# Mutational analysis of a minibinder for gluconokinase

The target is a bacterial gluconokinase.

Target sequence: MKMPNIVVMGVAGCGKSSLGEALSETLGATFIEGDAFHPAENIARMSAGIPLTDADRASWLGVLAARLASGRAGGERMVLACSALKRRYRDALREGDPGLLFVHLSGSRNLIAERMAARSAHFMPQSLIDSQFRDLEALQPDEQAIVCDIQQPLASLRDRVLEQLHSK

Starting binder sequence: SEEKVEELMESVILRIAKTENQEAIERFFKILREVRKGAEVEKLRKRLEELLEKYGIEEELEEVEKMDEEEAEFLLQSMSDRFPIYS

The two are predicted to dock like this:
């Protein structure tokens, strides 16, 4: 049938936007940077280093779900980068597109911390990394998903996702 | 000073958010992605200046233009570090 739209998910530093851009280029899809869809109030809180609440995220996830629904109605192929750490966040996105494929870029806390430090992340609190792993709820068997190991090179991750999309 | 650069960082982010212009915000986040990829500081500073100029963010543009390369690097990295969920 038609290929699913994709959400590239995972904790900060896992490579969501890099993989999402690479997939979008290969598929001829629109790349959607999820963070660019935060309301101005959320951007202000994040710029001040203040964590977002579940209520803050609900508004943002609603905007993303609406964007997915609009793109589906217009026949748009989409790849979204969004952390989507909790099941209820993934459910909110599915309200916009029930057929989403979630690609989880999975890595250990230590690997993520090392990659963030290597990218001059010296202003990022370690507690933010910890909170992301606490929030992360594993993809459940009833969810359409692929789990990828971020130790693999980007091109390998892209090719694995593409292979899975085209395999019958 | 680092404190002055941090004040400019917050002002730049807030002014871009207050445009409530999806194109402007998406261009901003694209600059931040390129910072995380390690693109050249002066190239990224120029793209930020072009963004600020296009959307009439003049006071902050003048301050960014005055920065030396070390200050510009600190500004760009500081902005990128405020949105870590998004790499």
């Amino acid at each position: 049938m038609k290929m699913p739209n994709i959400v590239v998910m995972g904790v900060a530093g896992c490579g969501k936007s890099s993989l999402g851009e690479a997939l979008s280029e290969t598929l001829g899809a629109t790349f959607i940077e999820g963070d660019a869809f935060h309301p101005a109030e959320n951007i202000a809180r994040m710029s001040a280093g203040i964590p977002l609440t579940d209520a803050d995220r609900a508004s943002w996830l609603g905007v993303l779900a609406a964007r997915l629904a609009s793109g589906r109605a217009g026949g748009e192929r989409m790849v979204l980068a969004c952390s989507a750490l909790k099941r209820r966040y993934r459910d909110a996105l599915r309200e916009g597109d029930p057929g989403l494929l979630f690609v989880h870029l999975s890595g250990s806390r230590n690997l993520i911390a090392e990659r963030m430090a290597a990218r001059s992340a010296h202003f990022m609190p370690q507690s933010l990394i910890d909170s992301q792993f606490r929030d992360l709820e594993a993809l459940q068997p009833d969810e359409q998903a692929i789990v990828c190991d971020i130790q693999q090179p980007l091109a390998s991750l892209r090719d694995r996702v593409l292979e899975q999309l085209h395999s019958k | 000073s680092e404190e002055k650069v941090e004040e400019l960082m917050e002002s730049v982010i807030l002014r871009i958010a207050k445009t409530e212009n999806q194109e402007a915000i998406e261009r901003f986040f694209k600059i931040l992605r390129e910072v995380r990829k390690g693109a050249e500081v002066e190239k990224l500073r120029k793209r930020l200046e072009e963004l600020l100029e296009k959307y009439g963010i003049e006071e902050e543009l003048e301050e960014v233009e005055k920065m030396d390369e070390e200050e510009a690097e600190f500004l760009l990295q500081s902005m990128s570090d405020r949105f870590p969920i998004y790499s």

All structures and effects on binding are computed rather than measured, and each verdict reflects how a predictive model judges the interface.

## 1. Design F29M

With F29M, the modelled interface deteriorates sharply. Phe29, in binder helix 2, rests against the target's Asp35 and Ala36. Methionine keeps Ala36 but exchanges Asp35 for Glu33, while binder Glu26 loses its packing on target Phe37. A rigid ring may seat this helix better than a flexible chain. The starting binder remains the template, the best design so far and the basis for further mutations.

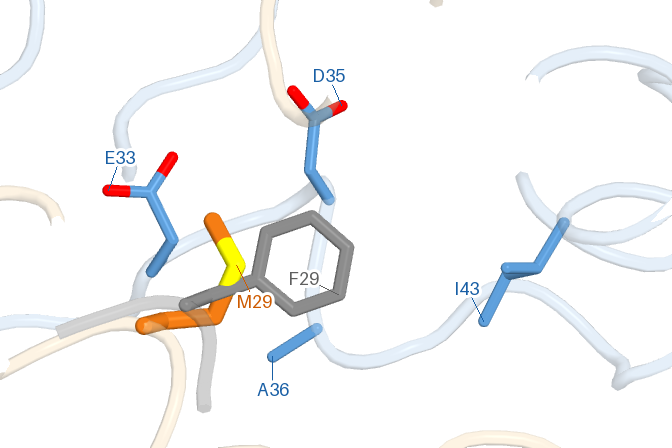
F29M near target Glu33, Asp35, Ala36 and Ile43, with the old side chain gray, the new one orange and target residues blue. Each close-up shows one of several predicted models, with close polar atoms joined by dashes; only those that persist from model to model count as bonds in the text.

## 2. Design I13F + Q22R

I13F + Q22R causes a large deterioration in the modelled interface. In helix 1, Phe13 keeps isoleucine's contact with target Ser47 and also reaches target Ile43. In helix 2, Arg22 still lies against target Phe37 but lacks glutamine's hydrogen bond to the backbone of target Ala36. Binder Glu26 also leaves Phe37. Weaker anchoring of helix 2 is plausible, although the mutations cannot be judged separately.

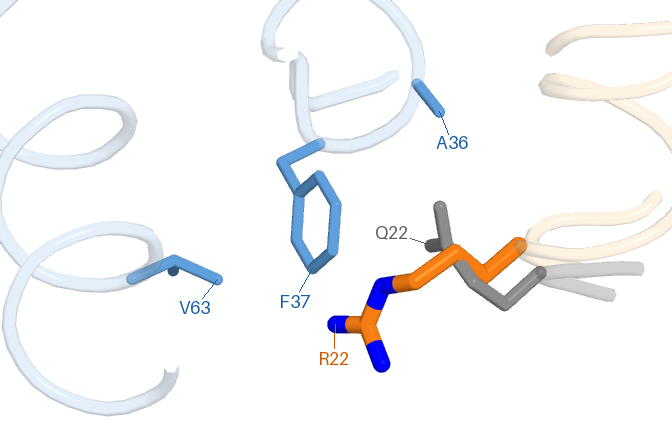
Q22R beside target Ala36, Phe37 and Val63.

## 3. Design E26R + F74L

The modelled interface deteriorates severely under E26R + F74L. Glu26 packs against target Phe37, whereas arginine only grazes target Ala36, and binder Gln22 loses its backbone partner at Ala36. Position 74, in helix 5, makes no stable contact with either side chain, so suspicion falls on position 26.

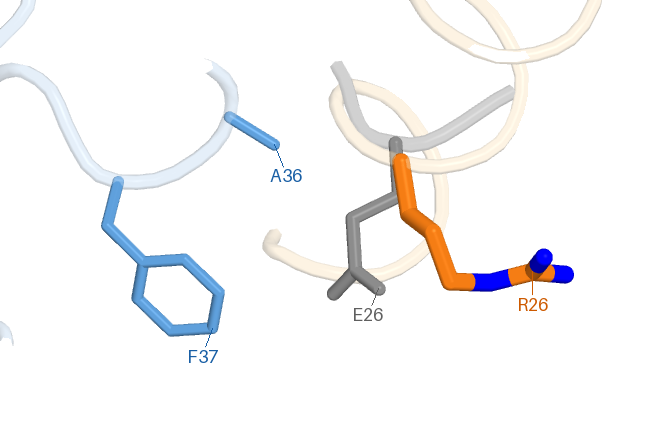
E26R with target Ala36 and Phe37.

## 4. Design Y86K

Y86K makes the modelled interface deteriorate drastically. Tyr86, in the binder's C-terminal tail, packs against target Met46, but the lysine variant cannot be placed reliably on the target. Replacing a largely nonpolar ring with a positive charge may be costly here, though no new contacts are available to test this.

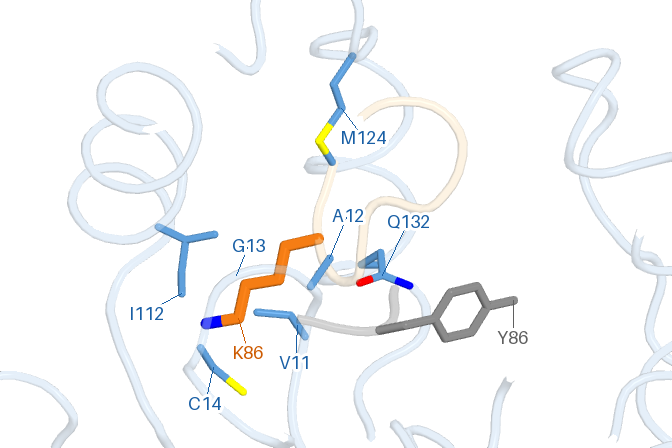
Y86K laid onto the template's pose, near target Val11, Ala12, Gly13, Cys14 and Met124.

## 5. Design I13A + S87Y

For I13A + S87Y, the modelled interface deteriorates greatly. Ala13 only brushes target Ile43 and Ser47, giving up isoleucine's packing on the latter. Ser87 has no stable partner, whereas Tyr87 packs against target Leu52, Arg57 and Trp60 and forms main-chain hydrogen bonds with target Ser83. Binder Arg82, Phe83 and Ile85 gain contacts too. Lost support from helix 1 or an awkward tail placement could outweigh these additions.

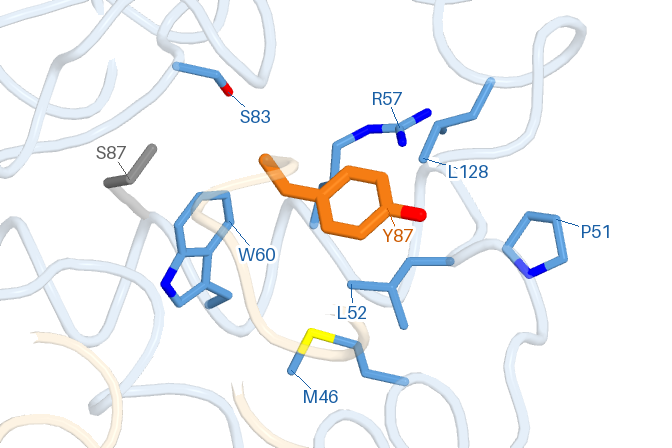
S87Y near target Leu52, Arg57, Trp60 and Ser83, with the old binder laid onto the new pose.

## 6. Design E26P + F74S

A steep deterioration of the modelled interface follows E26P + F74S. Pro26 abandons target Phe37 and scarcely meets target Ala36, and binder Gln22 loses its contacts with both. Position 74 remains unengaged. Proline lacks the amide hydrogen used in helical bonding and may distort helix 2, but its effect is not isolated.

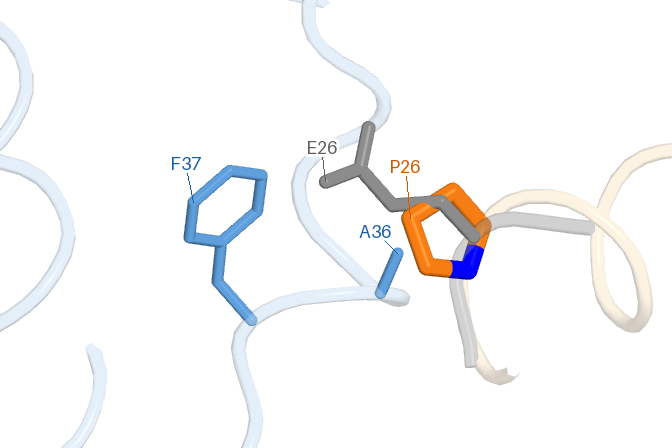
E26P next to target Ala36 and Phe37.

## 7. Design D81E

D81E leaves the modelled interface essentially unchanged. Asp81, in helix 5, skims the target loop at Ser120, Ala121 and His122, and the longer glutamate is similarly loose against Arg119 and His122. The backbone of binder Ser87 gains a hydrogen bond to target Asp35, without evident benefit. The template keeps aspartate.

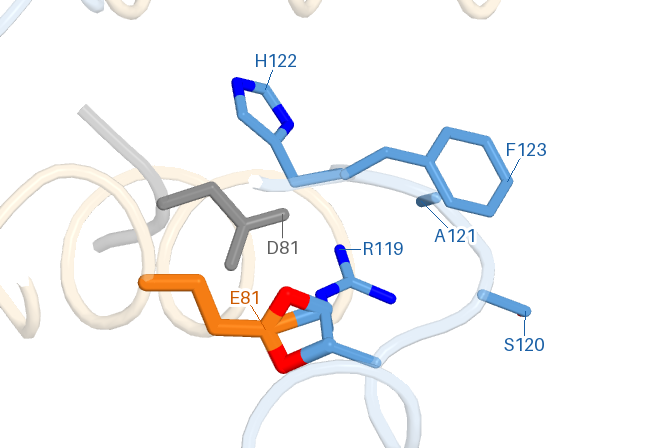
D81E along the target loop from Arg119 to Phe123.

## 8. Design R82L + S87T

With R82L + S87T, the modelled interface holds roughly steady. Arg82, in helix 5, packs on target Ser47 and hydrogen-bonds to its backbone. Leucine loses that bond but packs on both Ser47 and Met46. Thr87, unlike serine, hydrogen-bonds to target Asp35 and packs against it, His38 and Met46. Binder Gln77 also bonds to the backbone of target Arg119. Gains and losses may cancel, and neither mutation is retained.

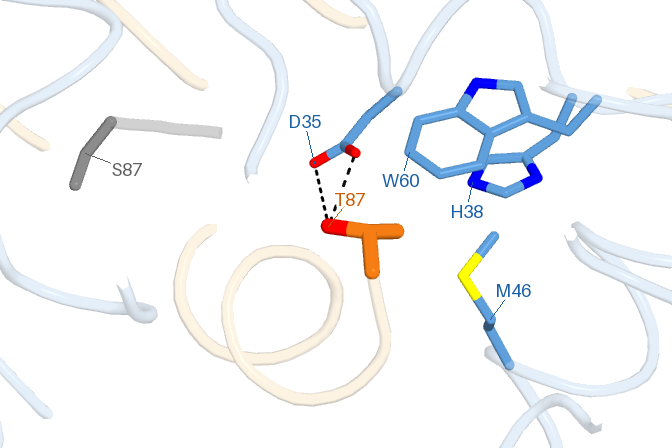
S87T near target Asp35, His38, Met46 and Trp60, with the old binder laid onto the new pose.

## 9. Design R33K + R82F

R33K + R82F makes the modelled interface deteriorate. Arg33, in helix 2, forms salt bridges with target Glu21 and Glu33 and packs on Ser17, Glu21 and Phe31. Lysine retains only packing on Glu21. Phe82 trades the hydrogen bond to target Ser47 for packing on Met46, and binder Ile13 and Glu26 lose contacts while Asp81 and Phe83 gain some. Arginine's broad guanidinium group probably spans the two glutamates better than lysine can, though Phe82 may share the cost.

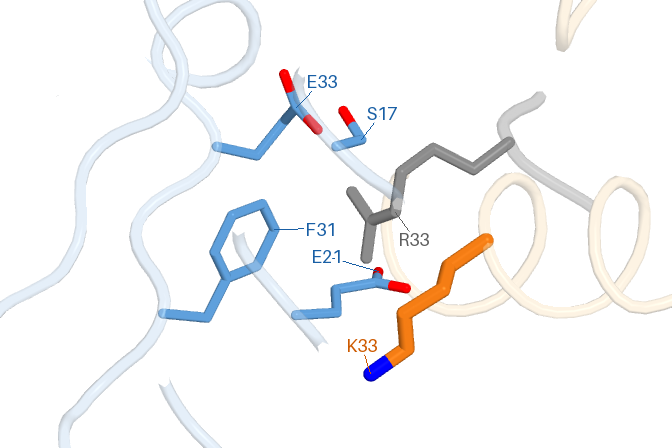
R33K facing target Ser17, Glu21, Phe31 and Glu33.

## 10. Design E26V

The modelled interface deteriorates with E26V. Valine makes only glancing contact with target Ala36 and Phe37, and new contacts from binder Pro84 to target Phe123 and from binder Ser87 to target Asp35 do not compensate. Arginine, proline and valine all lose the packing on Phe37, suggesting that glutamate's particular fit against this ring matters.

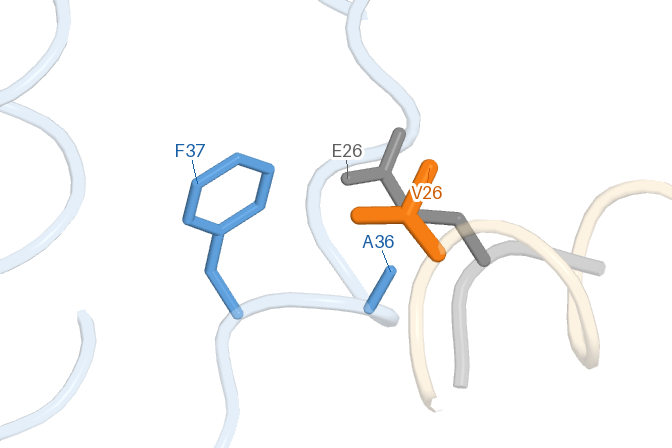
E26V beside target Ala36 and Phe37.

## 11. Design D81G

D81G has no appreciable effect on the modelled interface. Aspartate's light contact with the target loop shrinks to a touch on Ser120, while binder Ser87 comes to rest on target Trp60. Since both lengthening and removing this side chain are tolerated, it probably contributes little. The template is unchanged.

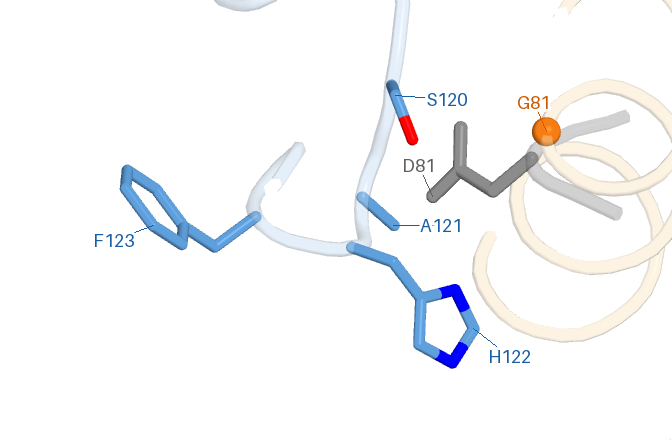
D81G near target Ser120, Ala121, His122 and Phe123.

## 12. Design S87L

Under S87L, the modelled interface deteriorates. The previously unengaged terminal residue gains a hydrogen bond from its backbone to target Ser83, but the leucine side chain finds no steady packing. Tyr87 also bonds to Ser83, so bulky residues may draw the tail into a less favorable position. The contacts alone do not explain the decline.

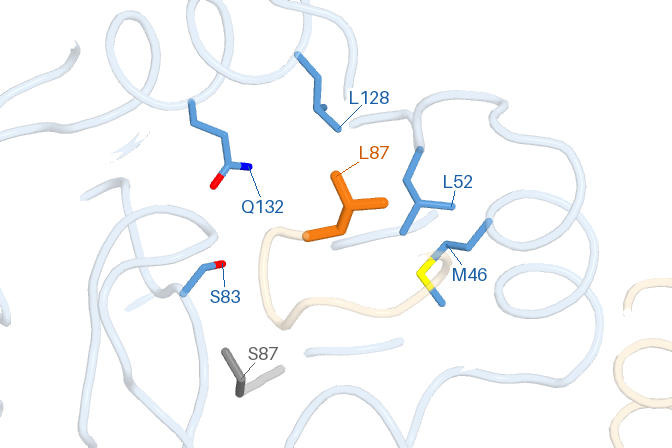
S87L near target Met46, Leu52, Ser83 and Leu128, with the old binder laid onto the new pose.

## 13. Design I85S

With I85S, the modelled interface improves. Ile85, in the tail, makes only marginal contact with target Ala12, Lys16 and Gln132, whereas the backbone of Ser85 hydrogen-bonds to Lys16. Because the bond uses the main chain, the advantage may come from a small, polar residue allowing the tail to settle. This design becomes the template.

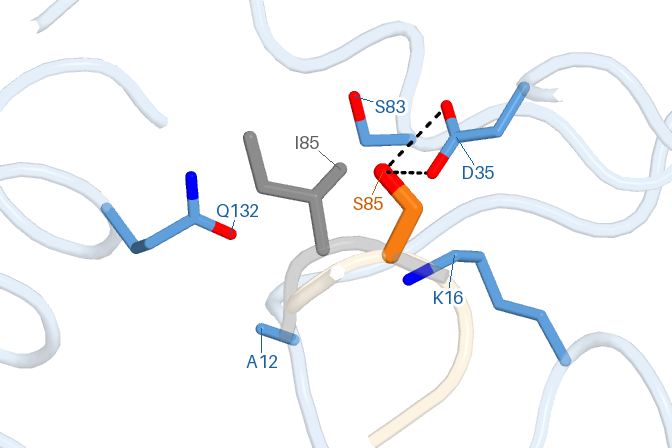
I85S among target Ala12, Lys16, Asp35, Ser83 and Gln132.

## 14. Design F74A + D81N

The modelled interface is about the same after F74A + D81N. In the new template, Phe74 packs against target His122 and Asp81 hydrogen-bonds to target Ser120. Alanine loses the packing, and asparagine merely brushes Ser120. Both helix 5 interactions therefore appear dispensable, and neither mutation is carried forward.

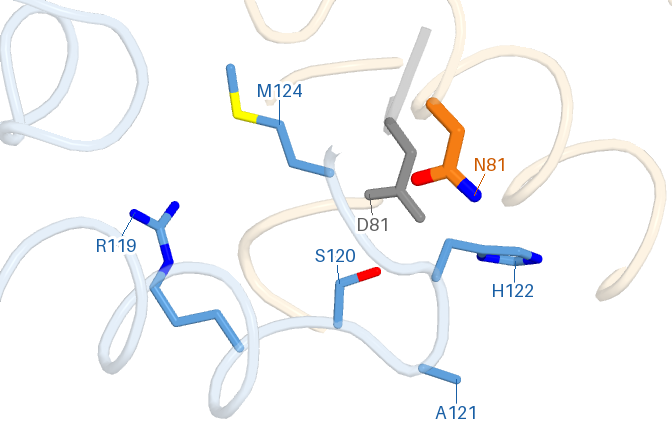
D81N alongside target Arg119, Ser120, Ala121, His122 and Met124.

## 15. Design E10L + Y86I

E10L + Y86I improves the modelled interface. In helix 1, Leu10 packs on target Ser47, where glutamate has no stable contact. Tyr86 only grazes target Asp35 in this template, whereas Ile86 packs on target Glu33 and its backbone hydrogen-bonds to target Arg119. Binder Pro84 also bonds to Arg119 through its backbone, and binder Ser87 packs on target Gly13 and bonds to the backbone of Gly15. Added nonpolar packing and a better-seated tail could both contribute. The pair joins I85S in the template.

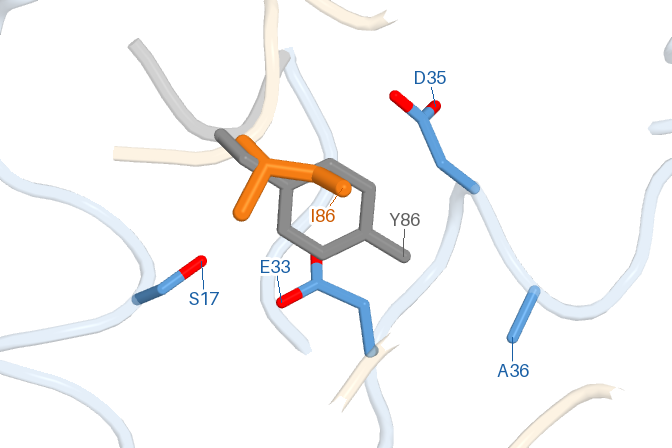
Y86I near target Ser17, Glu33, Asp35 and Ala36.

## 16. Design R33E

On introducing R33E, the modelled interface deteriorates sharply. Arg33 bridges target Glu21 and Glu33 and packs on Ser17 and Phe31, but the glutamate variant has no dependable placement. Putting a negative charge between two carboxylates probably replaces attraction with repulsion, so the template keeps arginine.

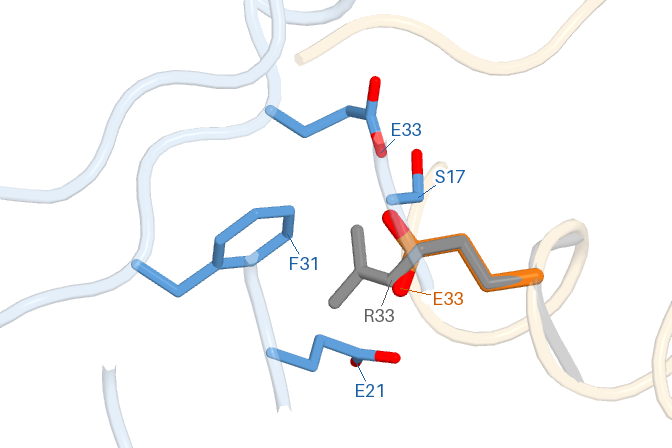
R33E laid onto the template's pose, facing target Ser17, Glu21, Phe31 and Glu33.

## 17. Design R36K

R36K brings no real change to the modelled interface. Arg36, in helix 2, packs against target Arg119 despite their like charges, while lysine makes no stable contact. The backbone hydrogen bonds from binder Pro84 and Ile86 to Arg119 also disappear. Relief of repulsion may offset these losses, and the mutation is not adopted.

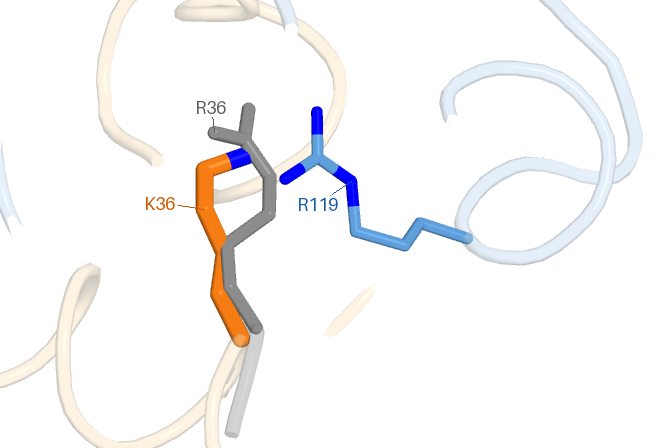
R36K beside target Arg119.

## What the target favors

The best design is E10L + I85S + Y86I, whose modelled interface is confidently predicted and greatly improved over the start.

Final binder sequence: SEEKVEELMLSVILRIAKTENQEAIERFFKILREVRKGAEVEKLRKRLEELLEKYGIEEELEEVEKMDEEEAEFLLQSMSDRFPSIS

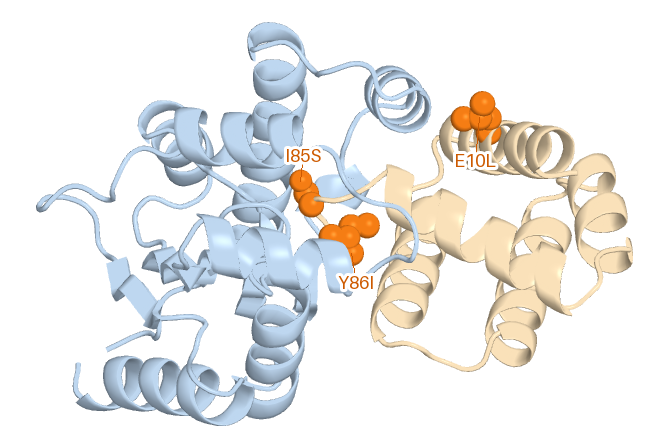
The final complex, with the target pale blue, the binder pale orange and side chains that differ from the start as orange spheres.

The predictions favor keeping helix 2 intact. Binder Arg33 bridges target Glu21 and Glu33, with Lys37 also pairing with Glu21. Binder Gln22, Ile25, Glu26 and Phe29 cover the surface around target Ala36 and Phe37, supplying a hydrogen bond, aliphatic packing, a fitted glutamate and an aromatic ring. Nonpolar binder residues Leu10, Ile13, Leu14, Ala17 and Phe83 cover the target helix from Ala40 to Ser47.

In the tail, the predictions favor small, polar serines at positions 85 and 87, with isoleucine at 86 as tested alongside Leu10. This arrangement allows hydrogen bonds to the target's Gly15–Ser18 segment and Arg119. Binder positions 36, 74 and 81 appear more tolerant. The predictions argue against an acidic residue at 33, methionine at 29, replacement of Glu26, lysine at 86 and bulky residues at 87.